Engineer: The target is PRTRC system protein C, from unclassified Dysgonomonas.

Target sequence: MEVKALKREFIIKDTGTVLPDIEPNMTVEQIQQFYSTQYPALTVATCEKKFKDDKWVYTFKSTLGTKG

Starting minibinder: HDEEEEAAAEELIEAILEAVFNPGASSADVLEAFLRFQRRFLGSPRALAILRRLRRRVRRRARRRGLSGSRKVRLALRFIQIMEEPELRRRRQ

The predicted pose of the binder on its target:
């Protein structure tokens, strides 16, 4: 019997950048931590979780760049 | 002479190797060691050279211990690959 894990997709909302999943056992928080050094906006981003097209889509919305 | 930078690189590489090859360490410990590395060297002009050194040491130690297929070794190599991509992309521009 094959166990199918649902695919995960990680997106930075502001740029549409798709971030590769690293390992299925990593939490979304851990994924965000790893990528936050490459994309500093993720340090203070909120994450929205939606199910679409048979996969979980995690969209990071940065709170940086607030209006002056 | 960036003696301080080289010492930091060696220290962080050893921390990663300890996390990867210590049976008592978890995948979360591996992640934490890589986060420390990223914070120190991400964007540095030396980052690629240090990452290549790290990959070589991970592969060599894994081969010596018969752990080339272990989950933590695969995770470490995956982290290294992902960290290299932005540096290589910048060089293409």
């Amino acid at each position: 019997m094959e166990v199918k894990a649902l695919k995960r997709e990680f997106i930075i909302k502001d740029t549409g950048t798709v971030l590769p999943d690293i390992e299925p056992n990593m939490t979304v928080e851990q994924i965000q931590q790893f990528y936050s050094t490459q994309y500093p906006a993720l340090t203070v981003a909120t994450c929205e979780k939606k199910f679409k097209d048979d996969k979980w889509v995690y969209t990071f919305k940065s709170t940086l760049g607030t209006k002056g | 002479h960036d003696e301080e930078e080289e010492a930091a690189a060696e220290e962080l590489i050893e921390a990663i190797l300890e996390a990867v090859f210590n049976p008592g360490a978890s995948s979360a410990d591996v992640l934490e060691a890589f986060l420390r590395f990223q914070r120190r060297f991400l964007g540095s002009p030396r980052a690629l050279a240090i990452l290549r050194r790290l990959r070589r040491r991970v592969r060599r130690r894994a081969r010596r211990r018969g752990l080339s297929g272990s989950r933590k070794v695969r995770l470490a190599l995956r982290f290294i690959q992902i960290m290299e991509e932005p540096e290589l992309r910048r060089r293409r521009q």

Analyst: All structures here are computed, and every judgment of binding comes from a predicted interface rather than a measurement.

Engineer: What does the binder's Phe79 to Leu, in helix 4, do?

Analyst: The variant is expected to bind about as well as the starting design, which stays. Phe79 rests against the target's Ile22, Met26 and Phe34. The smaller leucine misses Met26 but keeps the other two, so this hydrophobic patch seems not to require an aromatic ring.

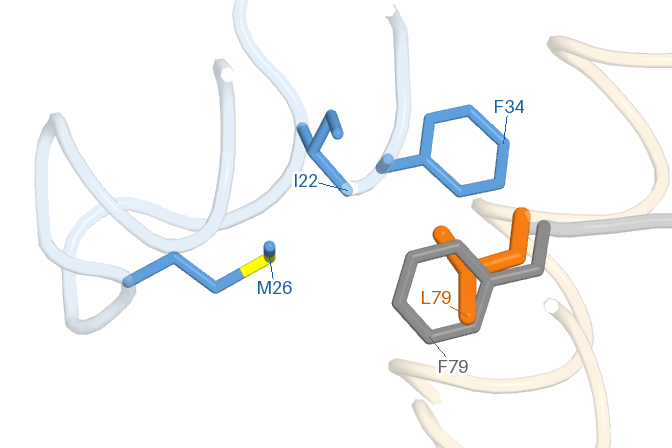
Phe79 to Leu beside the target's Ile22, Met26 and Phe34, with the old side chain gray, the new one orange and target residues blue. These views use one predicted model apiece and draw its polar contacts as dashes; some don't hold up in repeat predictions, and the text doesn't count them.

Engineer: What about Gln38 to Glu, Leu75 to Val and Phe79 to Tyr in the binder?

Analyst: That is expected to be a weaker binder. The binder's Gln38, in helix 2, touches the target's Phe34 and Thr37 and hydrogen-bonds to the Phe34 backbone, while Leu75 meets the target's Glu23. Glutamate cannot donate that bond, and tyrosine brings a hydroxyl to a greasy patch. Either could hurt, but the variant has no reliable placement and the mutations can't be separated.

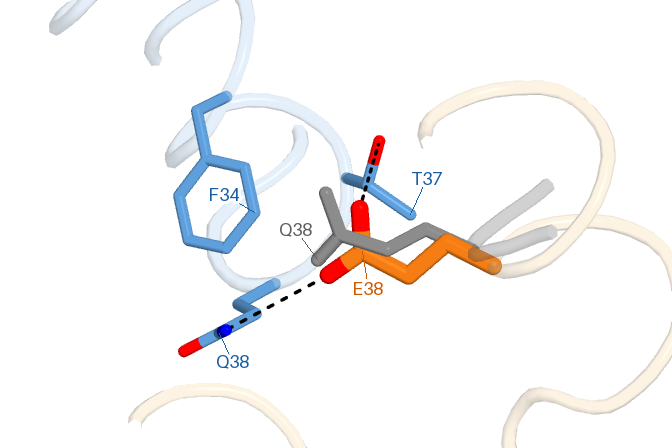
The binder's Gln38 to Glu, with the target's Phe34, Thr37 and Gln38.

Engineer: And the binder's Ala28 to Ser, Gln38 to Ile and Ile82 to Leu?

Analyst: A weaker binder is expected. Ala28 only grazes the target's Gln30, whereas Ile82, in helix 4, sits against its Ile22, Phe34 and Tyr35. Leucine branches differently there, and isoleucine at 38 cannot make glutamine's hydrogen bond. How the variant docks is uncertain, so both are only possible causes.

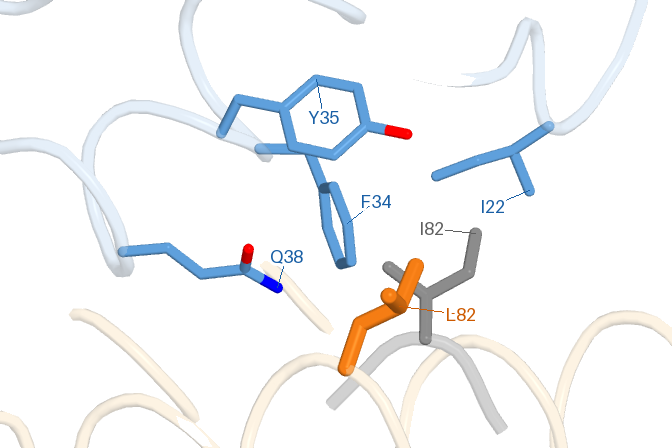
Ile82 to Leu, with the target's Ile22, Phe34, Tyr35 and Gln38.

Engineer: How does Met83 to His fare, in the binder's helix 4?

Analyst: It is expected to make a weaker binder. Met83 lies against the target's Phe34. No trustworthy arrangement emerges with histidine, but a rigid, polar ring may suit that surface less than a flexible, nonpolar chain.

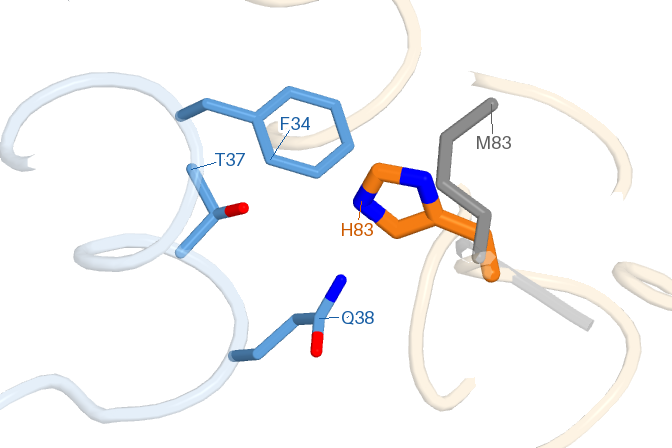
Met83 to His, laid onto the earlier design's pose, with the target's Phe34, Thr37 and Gln38.

Engineer: Suppose we change the binder's Phe79 to Met.

Analyst: Then we expect a stronger binder, and it becomes the best design so far. Methionine touches the target's Ile22, Met26 and Phe34, just as phenylalanine does, so the contacts alone don't explain the gain. Its flexible chain may settle more comfortably than the ring while still reaching Met26.

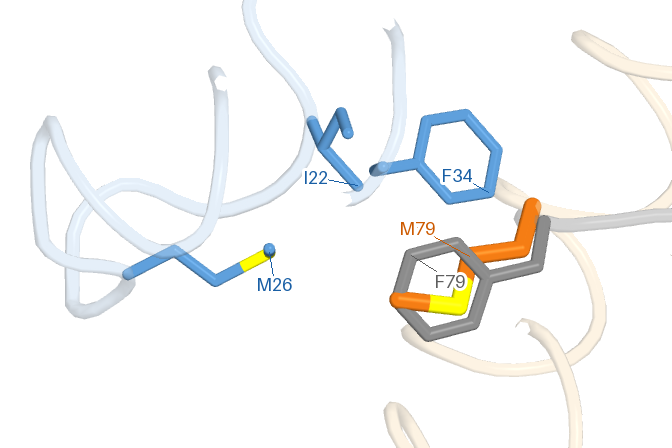
Phe79 to Met, with the target's Ile22, Met26 and Phe34.

Engineer: With Met79 in place, what does Arg78 to Trp do in helix 4?

Analyst: This variant is expected to be a much weaker binder. Arg78 lies along the target's Ile22 and hydrogen-bonds to the backbone of Asp21 in the same loop. Tryptophan probably cannot reproduce that slender reach and polar tip, though its position can't be modelled with confidence.

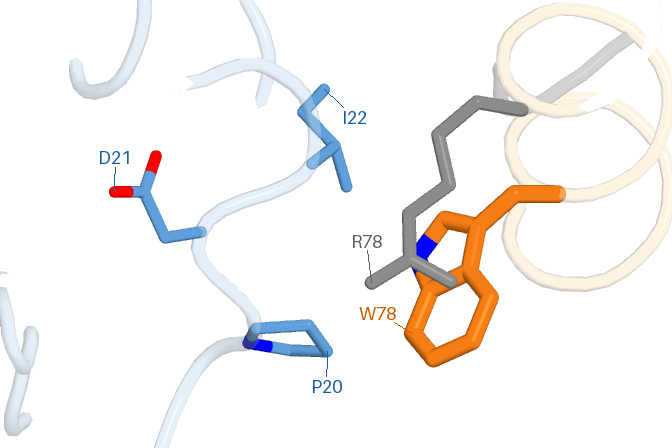
Arg78 to Trp, with the target's Pro20, Asp21 and Ile22.

Engineer: What about Leu35 to Tyr, in the binder's helix 2?

Analyst: A far weaker binder is expected here. Leu35 leans on Gln33 in a target helix. The long, stiff tyrosine may crowd that spot, although there is no dependable model of the complex to show it.

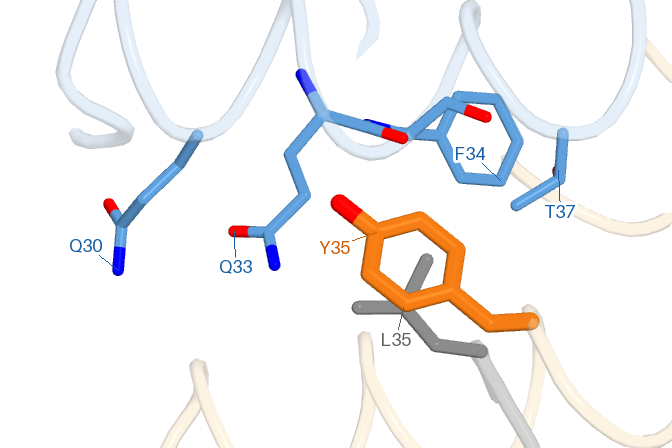
Leu35 to Tyr, with the target's Gln30, Gln33, Phe34 and Thr37.

Engineer: And the binder's Arg78 to His?

Analyst: It is expected to be much weaker than the best design so far. Its docking is unresolved. Histidine can donate a hydrogen bond, but it is shorter and mostly uncharged, so it may fail to reach the target's Asp21 backbone.

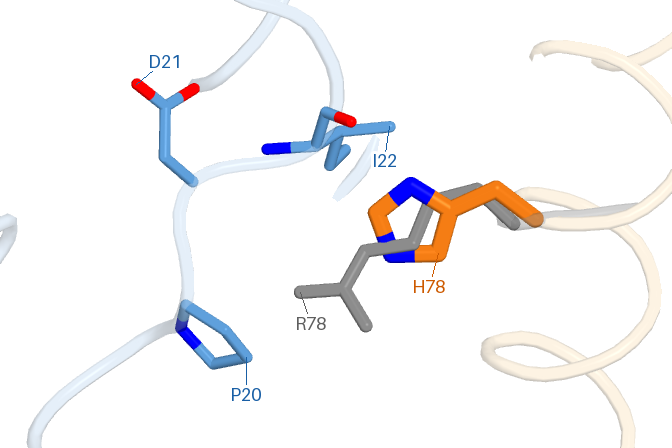
Arg78 to His, with the target's Pro20, Asp21 and Ile22.

Engineer: Take the binder's Leu31 to Phe, Arg39 to Glu and Arg78 to Ser together.

Analyst: The combination is expected to be a much weaker binder. In helix 2, Leu31 nestles against the target's Met26, Gln30 and Phe34, and Arg39 just brushes its Thr37. The variant finds no convincing placement. Since other replacements of Arg78 are costly alone, serine could account for the drop, leaving the bulkier Phe31 and the charge reversal at 39 unjudged.

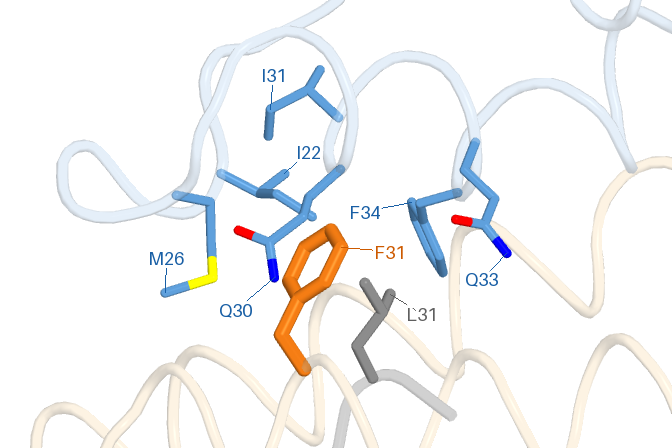
Leu31 to Phe, with target residues including Met26, Gln30 and Phe34.

Engineer: What happens with Pro86 to His, in the binder's helix 4?

Analyst: We get what is expected to be a much stronger binder, now the best design so far. Proline hardly reaches the target's Gln38, while histidine presses against both that residue and the target's Tyr39. The ring appears to extend the interface over a polar and aromatic surface, and removing proline may also steady the helix.

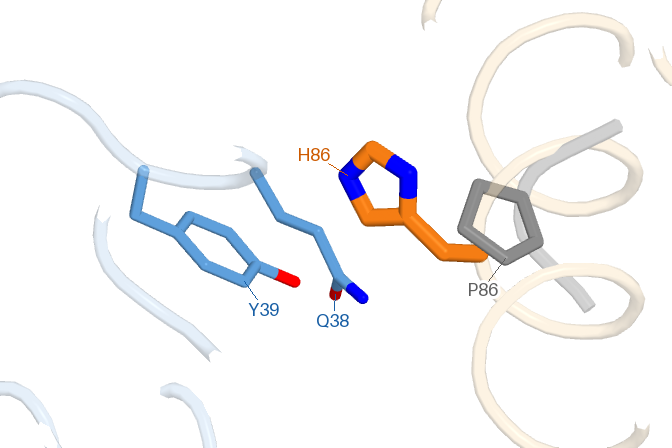
Pro86 to His, with the target's Gln38 and Tyr39.

Engineer: Keeping Met79 and His86, how about Ser68 to Arg, in a binder loop?

Analyst: The variant is expected to be neither stronger nor weaker to any real degree, so serine stays. Neither side chain makes lasting contact with the target, which probably leaves the added charge with little to do.

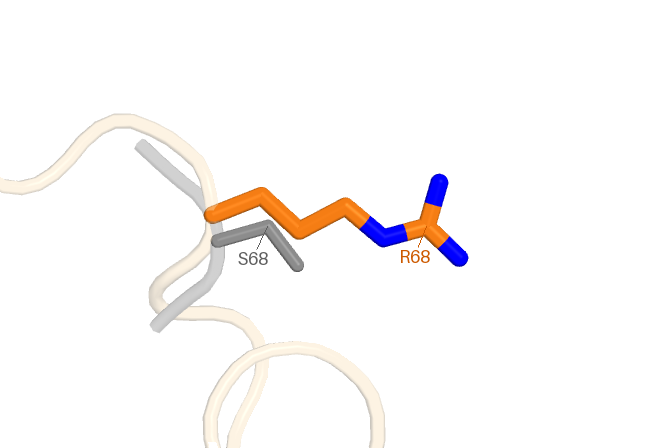
Ser68 to Arg, with no target residue close enough to be drawn.

Engineer: And the binder's Leu42 to Met, Ile82 to Ala and Arg89 to Asn?

Analyst: Together they are expected to give a far weaker binder. Loop residue 42 keeps the target's Gln38 but loses Thr37. Alanine at 82 keeps the target's Phe34 but loses Tyr35, and position 89 has no steady contact either way.

Elsewhere, Arg78 shifts its hydrogen bond from the target's Asp21 backbone to that of Ile22, Leu75 gains the target's Met26, and His86 bonds to the target's Gln38 backbone. Thinner hydrophobic packing at 82 is a plausible cause of the drop, but it isn't isolated.

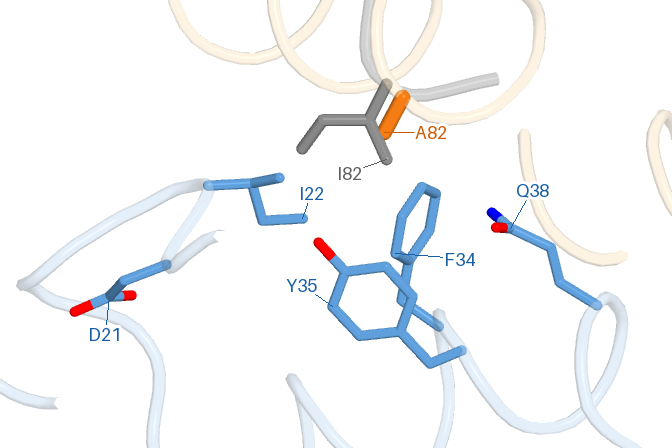
Ile82 to Ala, with target residues including Ile22, Phe34 and Tyr35.

Engineer: What of the binder's Leu35 to Ala, Arg71 to Glu and Leu75 to Val?

Analyst: The expectation is a weaker binder. Alanine lets go of the target's Gln33. Arg71, in helix 4, forms a salt bridge with the target's Glu23, whereas glutamate carries the same charge as Glu23 and only skims the target's Asn25. Val75 does settle against Glu23, but Met79 loses the target's Ile22 and Met26. Any of these losses could contribute.

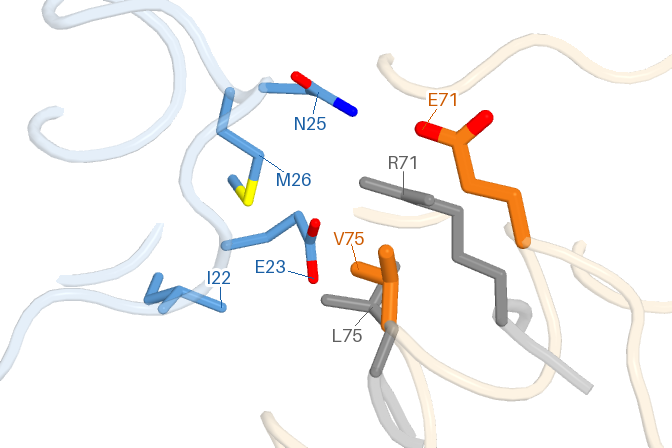
Leu75 to Val and Arg71 to Glu, with the target's Ile22, Glu23, Asn25 and Met26.

Engineer: How does the binder's Arg78 to Phe compare?

Analyst: It is expected to be a much weaker binder. Phenylalanine still touches the target's Ile22, but the hydrogen bond to the Asp21 backbone is gone. Together with tryptophan and histidine, this suggests that covering Ile22 is not enough and that arginine's long, charged donor matters.

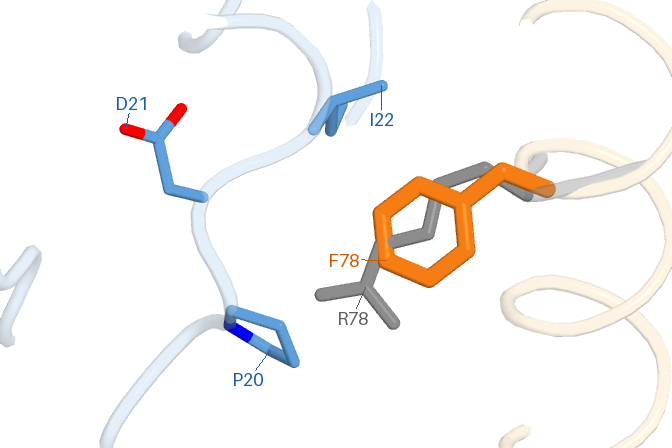
Arg78 to Phe, with the target's Pro20, Asp21 and Ile22.

Engineer: And the binder's Gln38 to Val?

Analyst: Valine is expected to make it a weaker binder. In the best design so far, glutamine hydrogen-bonds to the target's Thr37, Gln38 and Phe34 backbone. Valine merely touches Thr37. The binder's Phe34 and Met83 pick up the target's Phe34 and Gln38 respectively, while Met79 loses Ile22 and Met26. The amide's bonds seem hard to replace with nonpolar contact.

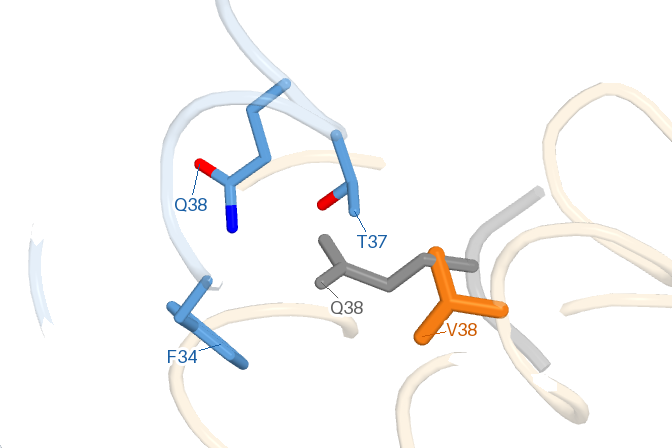
The binder's Gln38 to Val, with the target's Phe34, Thr37 and Gln38.

Engineer: What about the binder's Glu32 to Gln, Leu35 to Ile and Met79 to Leu?

Analyst: This variant is expected to be a stronger binder, and all three mutations are kept. In helix 2, Glu32 has no steady partner, but glutamine hydrogen-bonds to the target's Gln33. Ile35 holds Gln33 and adds the target's Phe34. Leu79 keeps the target's Ile22 and Phe34 but gives up Met26.

The target's Gln38 also gains packing from the binder's Gln38 and a hydrogen bond from His86, while losing Leu42. The new helix 2 contacts may drive the gain, though no single mutation can be credited.

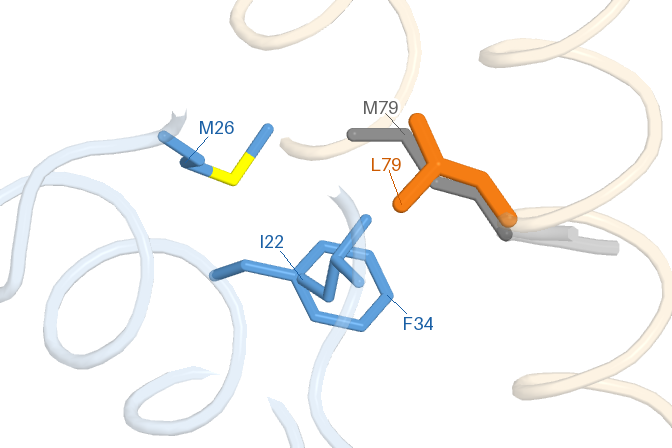
Met79 to Leu, with the target's Ile22, Met26 and Phe34.

Engineer: Which design is best overall?

Analyst: That last variant, which differs from the start by Glu32 to Gln, Leu35 to Ile, Phe79 to Leu and Pro86 to His. It is expected to be a much stronger binder than the starting design, and its interface is predicted with confidence.

Final sequence: HDEEEEAAAEELIEAILEAVFNPGASSADVLQAFIRFQRRFLGSPRALAILRRLRRRVRRRARRRGLSGSRKVRLALRLIQIMEEHELRRRRQ

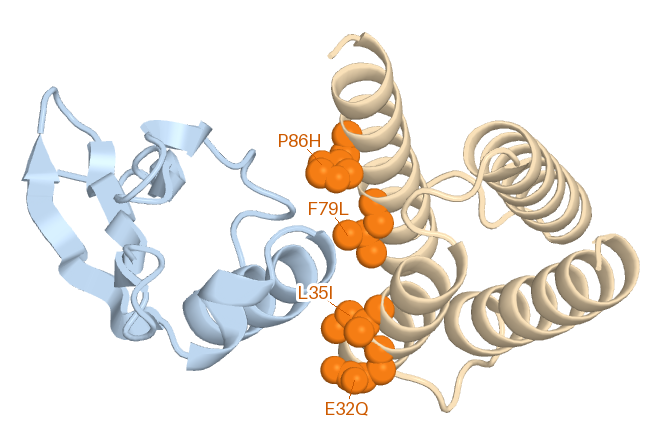
The whole final complex, with the target pale blue, the binder pale orange and side chains that differ from the start as orange spheres.

Engineer: So what does this target want from a binder?

Analyst: The predictions favor nonpolar side chains of moderate size around the target's Phe34 and neighboring Ile22, Met26 and Tyr35. The binder's Leu31, Ile35, Ile82 and leucine or methionine at 79 supply them.

Around that core, they favor well-placed polar groups: Arg78 for the target's Asp21 backbone, the binder's Gln38 for the target's Phe34 backbone, Thr37 and Gln38, and His86 against the target's Gln38 and Tyr39. Gln32 facing the target's Gln33 and Arg71 near its Glu23 may help, though neither is tested alone.

They argue against rings at binder position 78, tyrosine at 35, histidine at 83 and valine at 38. Less certainly, since the evidence comes from combined mutations, they disfavor alanine at 35 or 82 and a negative charge at 71.